Student: The target is an acetyltransferase from Actinomycetes: MMRDLTVFPAAAGDGDVVGEIHAESWKAAYAGFFAPRFFAEAVRHRRGKWHDVLAAAGSPGGDTEGDPGGDTGGDTGGDTGGTVLLAAAGGRPLAFSYFGSAPAAPESAEIFGFYAHPAGWGSGVAGALMTATLDEMRESGVRRVHLWTLRDTPRSRRFYAKCGFAESGEVRDHDFGDGHPITQVEYALTLR

The starting minibinder is: MRYYKNSLRALVLGRRPPEEVKRFARKIPKEFREAMIRVLERKAKRFPVLKPDVEEMIEVLRQ

This is the structural model for those sequences.
């Protein structure tokens, strides 16, 4: 069976599409990291935030707050200027990436968010999306890409390793807004 | 040149409103415009959904 995989930039009207992917991926992957009340609010926020992010996508001068993995409510103002790609299988959007320039170095980029809807797990959509994301960064002159992922998410970590990323050795604690920091590990890839 | 190239990529991939894109395109120095058209054509080839947006930008760059 041939898979019909496509990747394309999100349109301003795609806020609900991106939000569904973000919320459903969080519900499937992250419930165990948070207290239930905080988690429900965090999911609701991630479902609803993408209209504003897409309205500001590509805007000049925006500074990204460095909120990888879908931070709680910290995306206003800091998400301007980023790029959102969607990937669809059989015409259904099932994954998105959100990425932009890393402020610390001139030829560096960060993937701020990379999520696949559970219905798209195993379909190849995440791999197609990563290929297109990295290709776009190459065309922009990026030589180094990094992302932060939760230490205790082995599925995500295996996926990034399969995509060619390696742990950089950097570790941080990130507070999603509930006062209980969670350990993140950095993965990095050099682009040719 | 890099500033204009990166800004065009960002505007196109962000699907910015046509009026904003046209305003930016008019600011691009004439000596860079042929190179910018090639950047835009490459994006439309890679992402066909962008073709109408790219055509509007190219029209301004050729004025």
């Amino acid at each position: 069976m041939m898979r019909d995989l496509t990747v394309f930039p999100a349109a301003a009207g795609d806020g609900d599409v991106v939000g569904e992917i973000h919320a459903e991926s969080w519900k499937a992957a992250y419930a165990g990291f948070f207290a239930p009340r905080f988690f429900a609010e965090a999911v609701r926020h991630r479902r609803g935030k993408w209209h504003d992010v897409l309205a500001a996508a590509g805007s000049p001068g925006g500074d990204t707050e460095g909120d990888p993995g879908g931070d709680t409510g910290g995306d206003t103002g800091g998400d301007t200027g980023g790029t959102v790609l969607l990937a669809a299988a059989g015409g259904r959007p099932l994954a998105f990436s959100y990425f932009g320039s890393a402020p610390a170095a001139p030829e560096s980029a960060e993937i701020f968010g990379f999520y696949a809807h559970p219905a798209g797990w195993g379909s190849g959509v995440a791999g197609a999306l990563m290929t297109a994301t990295l290709d776009e960064m190459r065309e922009s002159g990026v030589r180094r890409v990094h992302l932060w992922t939760l230490r205790d998410t082995p599925r995500s970590r295996r996926f990034y390793a399969k995509c060619g990323f390696a742990e950089s050795g950097e570790v941080r604690d990130h507070d999603f807004g509930d006062g209980h920091p969670i350990t993140q590990v950095e993965y990095a890839l050099t682009l040719r | 040149m890099r500033y204009y190239k990166n800004s065009l990529r960002a505007l196109v991939l962000g699907r910015r409103p046509p009026e904003e894109v046209k305003r930016f395109a008019r600011k691009i120095p004439k000596e860079f415009r042929e190179a910018m058209i090639r950047v835009l054509e490459r994006k439309a080839k890679r992402f066909p959904v962008l073709k109408p947006d790219v055509e509007e930008m190219i029209e301004v760059l050729r004025q």

Tutor: All structures and binding effects here are computed predictions, not laboratory measurements.

Student: Does glycine in place of the binder's Arg16, with arginine in place of Lys43, gain affinity?

Tutor: No, predicted affinity falls sharply, and no reliable pose emerges. In the starting binder, loop residue Arg16 hydrogen-bonds to the target's Ala55 and Ala57 backbone and rests against Gly58, while Lys43 in helix 3 forms salt bridges with Glu136 and Glu139. Arginine keeps that positive charge, so the lost side chain at 16 is the likelier cause.

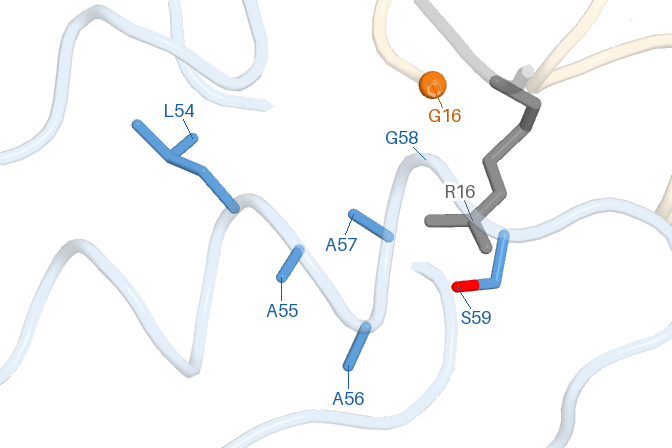
Glycine in place of Arg16 near target Ala55, Ala57 and Gly58, with old side chains gray, new ones orange and target residues blue. The close-ups each come from a single predicted structure, whose polar contacts are dashed; the text follows the consensus of the predictions, so the two can differ.

Student: With valine in place of Arg16 and asparagine in place of Lys43, is binding more or less avid?

Tutor: Far less avid, the prediction suggests, with no dependable pose. Valine's side chain cannot donate Arg16's hydrogen bonds, and neutral asparagine cannot replace Lys43's salt bridges. Either could matter.

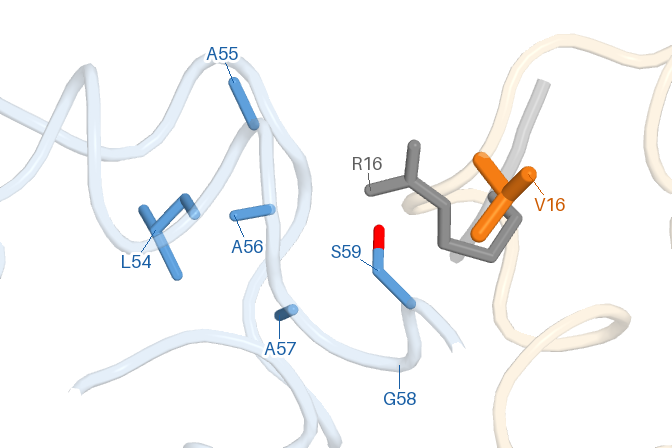
Valine in place of Arg16, overlaid on the earlier pose near target Ala55, Ala57 and Gly58.

Student: How does the variant with lysine in place of both Arg42 and Arg46 compare with the parent sequence?

Tutor: It is predicted to bind more tightly and becomes the parent sequence. Both sit in helix 3. Position 42 still only grazes the target's Glu139, but Lys46 pairs with Asp135, Glu136 and Glu139, where arginine reached only Glu139. Flexible lysine may suit this acidic cluster better, though the mutations are not tested separately.

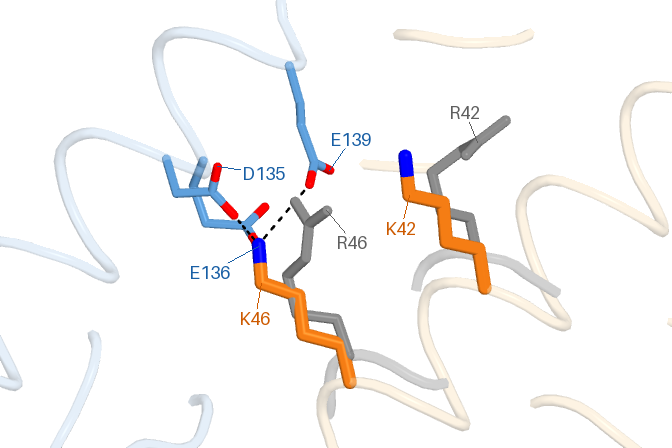
Lysines in place of Arg42 and Arg46, with target Asp135, Glu136 and Glu139.

Student: Do leucine in place of Gly14 and aspartate in place of Leu50 gain affinity?

Tutor: No, computed affinity drops steeply, leaving no trustworthy pose. Gly14 in helix 1 skims the target's Ala57 and Gly58, where leucine may not fit. Loop residue Leu50 lies against the target's Pro9, a nonpolar ring poorly suited to a charged partner.

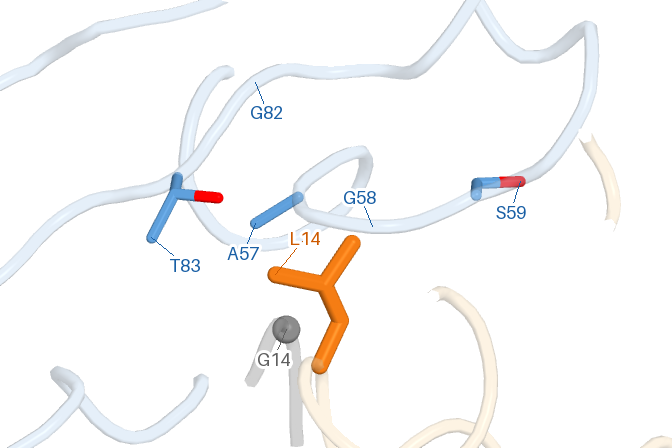
Leucine in place of Gly14, overlaid on the earlier pose near target Ala57 and Gly58.

Student: After valine in place of Phe47, is binding more or less avid?

Tutor: Much less avid, by prediction, and the pose becomes uncertain. From its loop, Phe47 covers the target's Val7, Phe8, Pro9 and Glu136. Valine is hydrophobic too, but probably too small to span that surface.

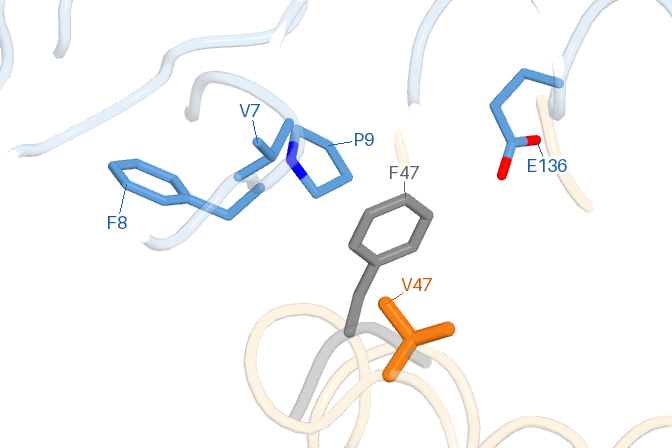
Valine in place of Phe47, overlaid on the earlier pose near target Val7, Phe8, Pro9 and Glu136.

Student: Describe the variant with lysine in place of Ala10 and valine in place of Leu50.

Tutor: It is predicted to bind more tightly than the parent sequence, and both mutations stay. Ala10 in helix 1 hardly reaches the target's Gly58. Lysine lies against it, hydrogen-bonds to the Ser59 backbone and forms a salt bridge with Asp63. Val50 keeps leucine's contact with target Pro9, so lysine's reach plausibly explains the gain.

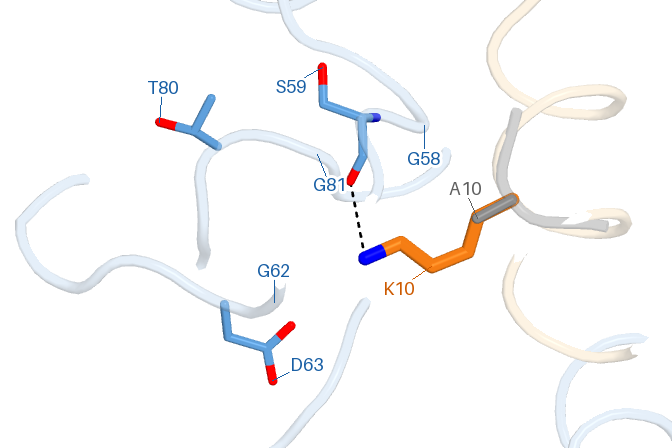
Lysine in place of Ala10, with target Gly58, Ser59 and Asp63.

Student: Do isoleucine in place of Asn6 and glutamate in place of Arg16 gain affinity?

Tutor: No, predicted affinity is greatly reduced, with no settled pose. Asn6 in helix 1 touches the target's Ser140 and hydrogen-bonds to its backbone, a bond isoleucine's side chain cannot make. Glutamate reverses Arg16's charge and cannot donate hydrogen bonds to backbone carbonyls.

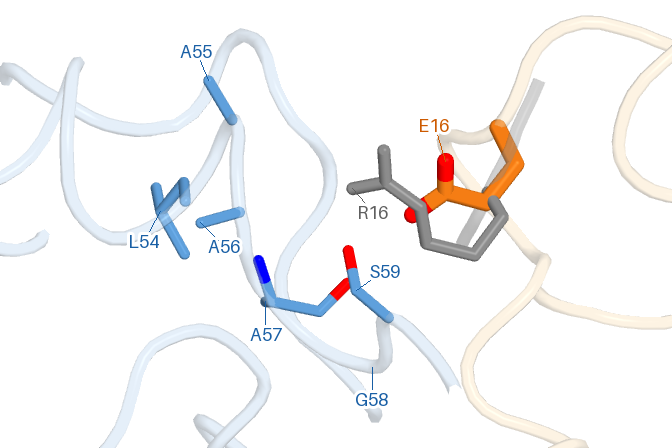
Glutamate in place of Arg16, overlaid on the earlier pose near target Ala55, Ala57 and Gly58.

Student: With tyrosine in place of both Asn6 and Lys10, is binding more or less avid?

Tutor: Far less avid, the model suggests, and it finds no convincing pose. Bulky rings may disrupt both Asn6's bond to the target's Ser140 and Lys10's bond to Ser59, and the charge that pairs with Asp63 is gone.

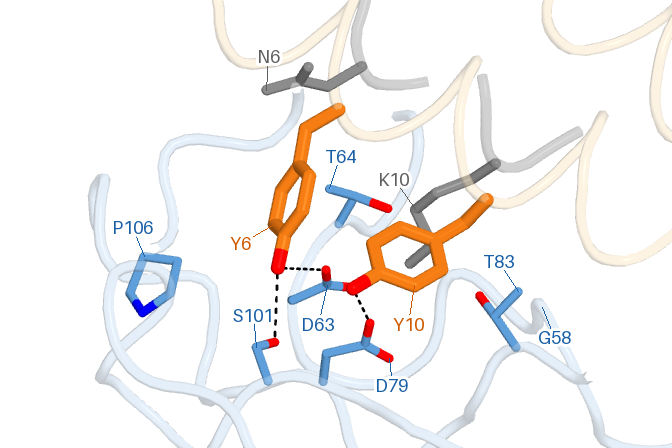
Tyrosines in place of Asn6 and Lys10, with target residues including Gly58, Asp63 and Pro106.

Student: How does the variant with proline in place of Arg15 and lysine in place of Arg16 compare?

Tutor: It is predicted to bind far more weakly than the parent sequence, without a reliable pose. Arg15 lies against the target's Pro9 and Ala11 and hydrogen-bonds to the Pro9 backbone. Proline gives up that reach and may distort the loop. Lysine keeps Arg16's charge but lacks its broad hydrogen-bonding head, so either could be responsible.

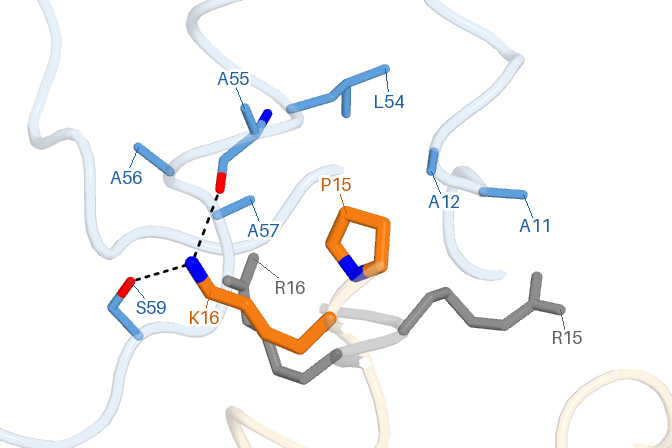
Proline and lysine in place of Arg15 and Arg16, with target Ala11, Ala55 and Ala57.

Student: Is tyrosine in place of Phe47 a gain-of-affinity mutation?

Tutor: Yes, predicted affinity improves, and it joins the parent sequence. The ring keeps its contacts with the target's Val7, Phe8, Pro9 and Glu136, and gains a hydrogen bond to Glu136. The added hydroxyl seems to suit a nonpolar patch with an acidic edge.

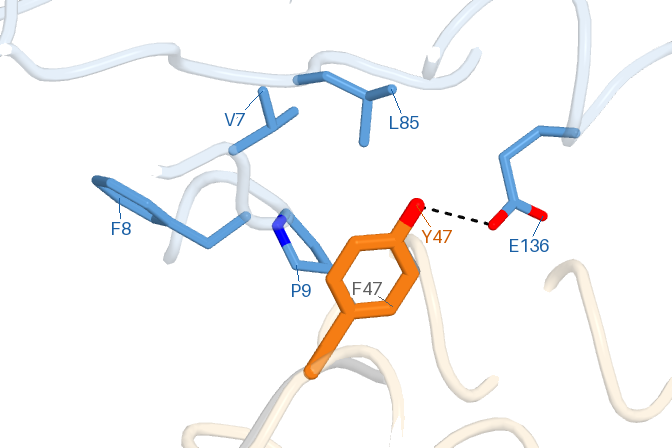
Tyrosine in place of Phe47, with target Val7, Phe8, Pro9 and Glu136.

Student: After valine in place of Arg16 and isoleucine in place of Tyr47, is binding more or less avid?

Tutor: Much less avid, as computed, with no credible pose. Valine forfeits the bonds to the target's Ala55 and Ala57, while isoleucine lacks both the ring and the hydroxyl that reaches Glu136. This fits round five, though it cannot separate the two losses.

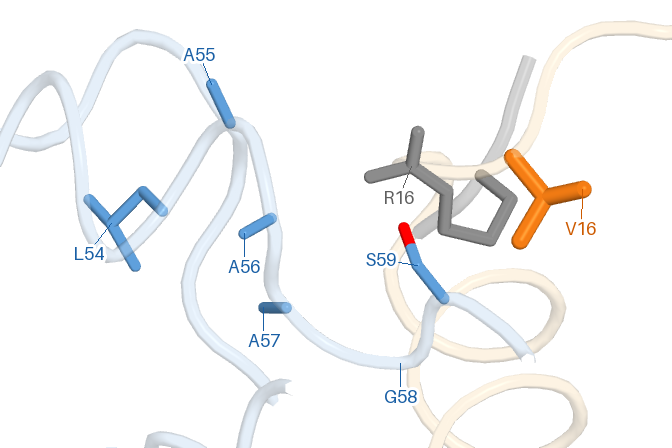
Valine in place of Arg16, overlaid on the earlier pose near target Ala55, Ala57 and Gly58.

Student: Describe the variant with methionine in place of Leu11.

Tutor: It is expected to bind about as well as the parent sequence, which stands. Leu11 in helix 1 rests on the target's Pro60, whereas methionine only brushes Gly58. The Pro60 contact appears dispensable.

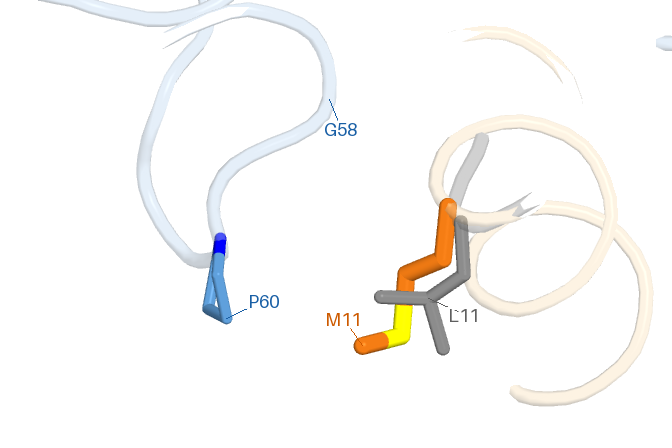
Methionine in place of Leu11, with target Gly58 and Pro60.

Student: Do glutamine in place of Asn6 and tyrosine in place of Arg9 gain affinity?

Tutor: No, predicted affinity falls. Glutamine keeps the backbone bond to the target's Ser140 but loses the close packing. Also in helix 1, tyrosine lies against Glu139 and Ser140 without Arg9's salt bridge or backbone hydrogen bond to Glu139. Packing seems a poor substitute for those polar contacts, though glutamine may contribute to the drop.

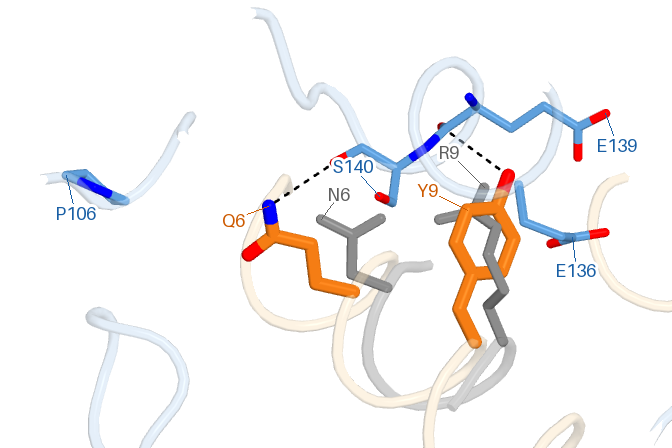
Glutamine and tyrosine in place of Asn6 and Arg9, with target Glu139 and Ser140.

Student: With leucine in place of Ala25 and glutamate in place of Pro52, is binding more or less avid?

Tutor: More avid, the prediction indicates, and both are carried forward. Neither position, in helices 2 and 4 respectively, steadily touches the target before or after. Elsewhere, the binder's Lys42 gains a salt bridge with Glu139 as Arg9 loses one, and Val49 settles against target Pro9. The helices may be steadier, but direct contacts do not explain the gain.

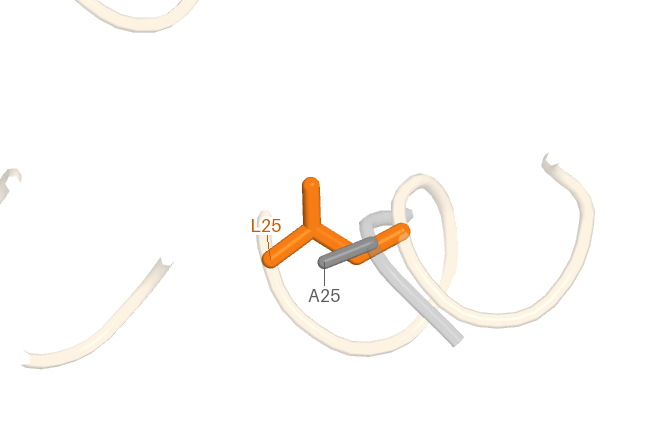
Leucine in place of Ala25, with no target residue close enough to draw.

Student: How does the variant with arginine in place of Ser7 and aspartate in place of Glu19 compare?

Tutor: Predicted binding roughly matches the parent sequence, so neither is kept. Ser7 in helix 1 has no lasting target contact. Arginine reaches the target's Pro60, but the binder's Leu11 lets go of it. Position 19 in helix 2 makes no steady contact either way.

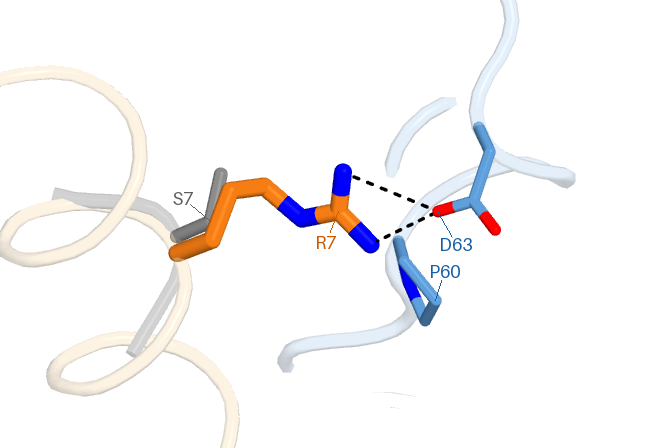
Arginine in place of Ser7, with target Pro60 and Asp63.

Student: Is arginine in place of Ser7, alone, a gain-of-affinity mutation?

Tutor: No, predicted affinity is essentially unchanged, and the parent sequence stays. Arg7 again takes over the target's Pro60 from Leu11, apparently trading one contact for another.

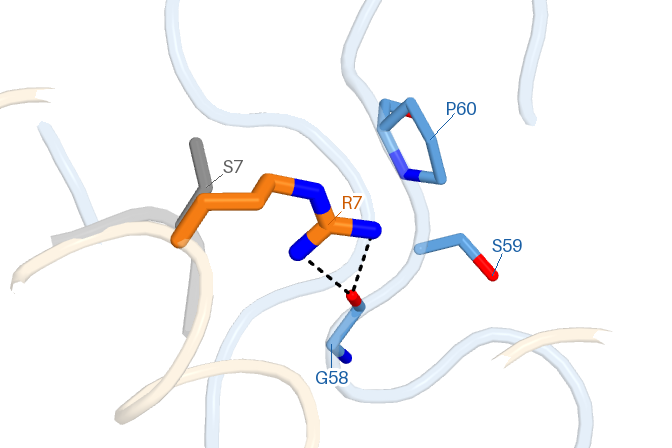
Arginine in place of Ser7, with target Gly58, Ser59 and Pro60.

Student: Which design is best overall?

Tutor: The one from round fourteen, carrying Lys10, Leu25, Lys42, Lys46, Tyr47, Val50 and Glu52. It has a confident pose and is predicted to bind far better than the start: MRYYKNSLRKLVLGRRPPEEVKRFLRKIPKEFREAMIRVLEKKAKKYPVVKEDVEEMIEVLRQ

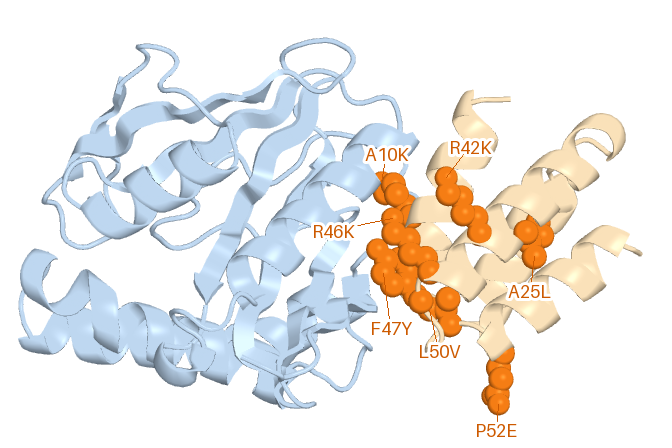
The final complex, with the target pale blue, the binder pale orange and side chains that differ from the start as orange spheres.

Student: What does this target want from a binder?

Tutor: The predictions favor lysines at binder positions 42, 43 and 46, facing the target's acidic Glu136 and Glu139. They favor an aromatic ring at 47, preferably tyrosine, over target Val7, Phe8 and Pro9, with the binder's Leu13, Arg15 and Val49 also packing around that proline.

They also favor side chains that hydrogen-bond to exposed target backbone: Asn6 to Ser140, Arg9 to Glu139, Arg16 to Ala55 and Ala57, and Lys10, which in the final model reaches Gly81. Every variant lacking Arg16 fares far worse, although each carries a second mutation.

The predictions argue against smaller aliphatic residues at 47 and, less certainly because the mutations come in pairs, against replacing Arg16, bulk at 14, negative charge at 50, proline at 15 and tyrosine at 6, 9 or 10. Rearranging contacts with target Pro60 brings no predicted gain.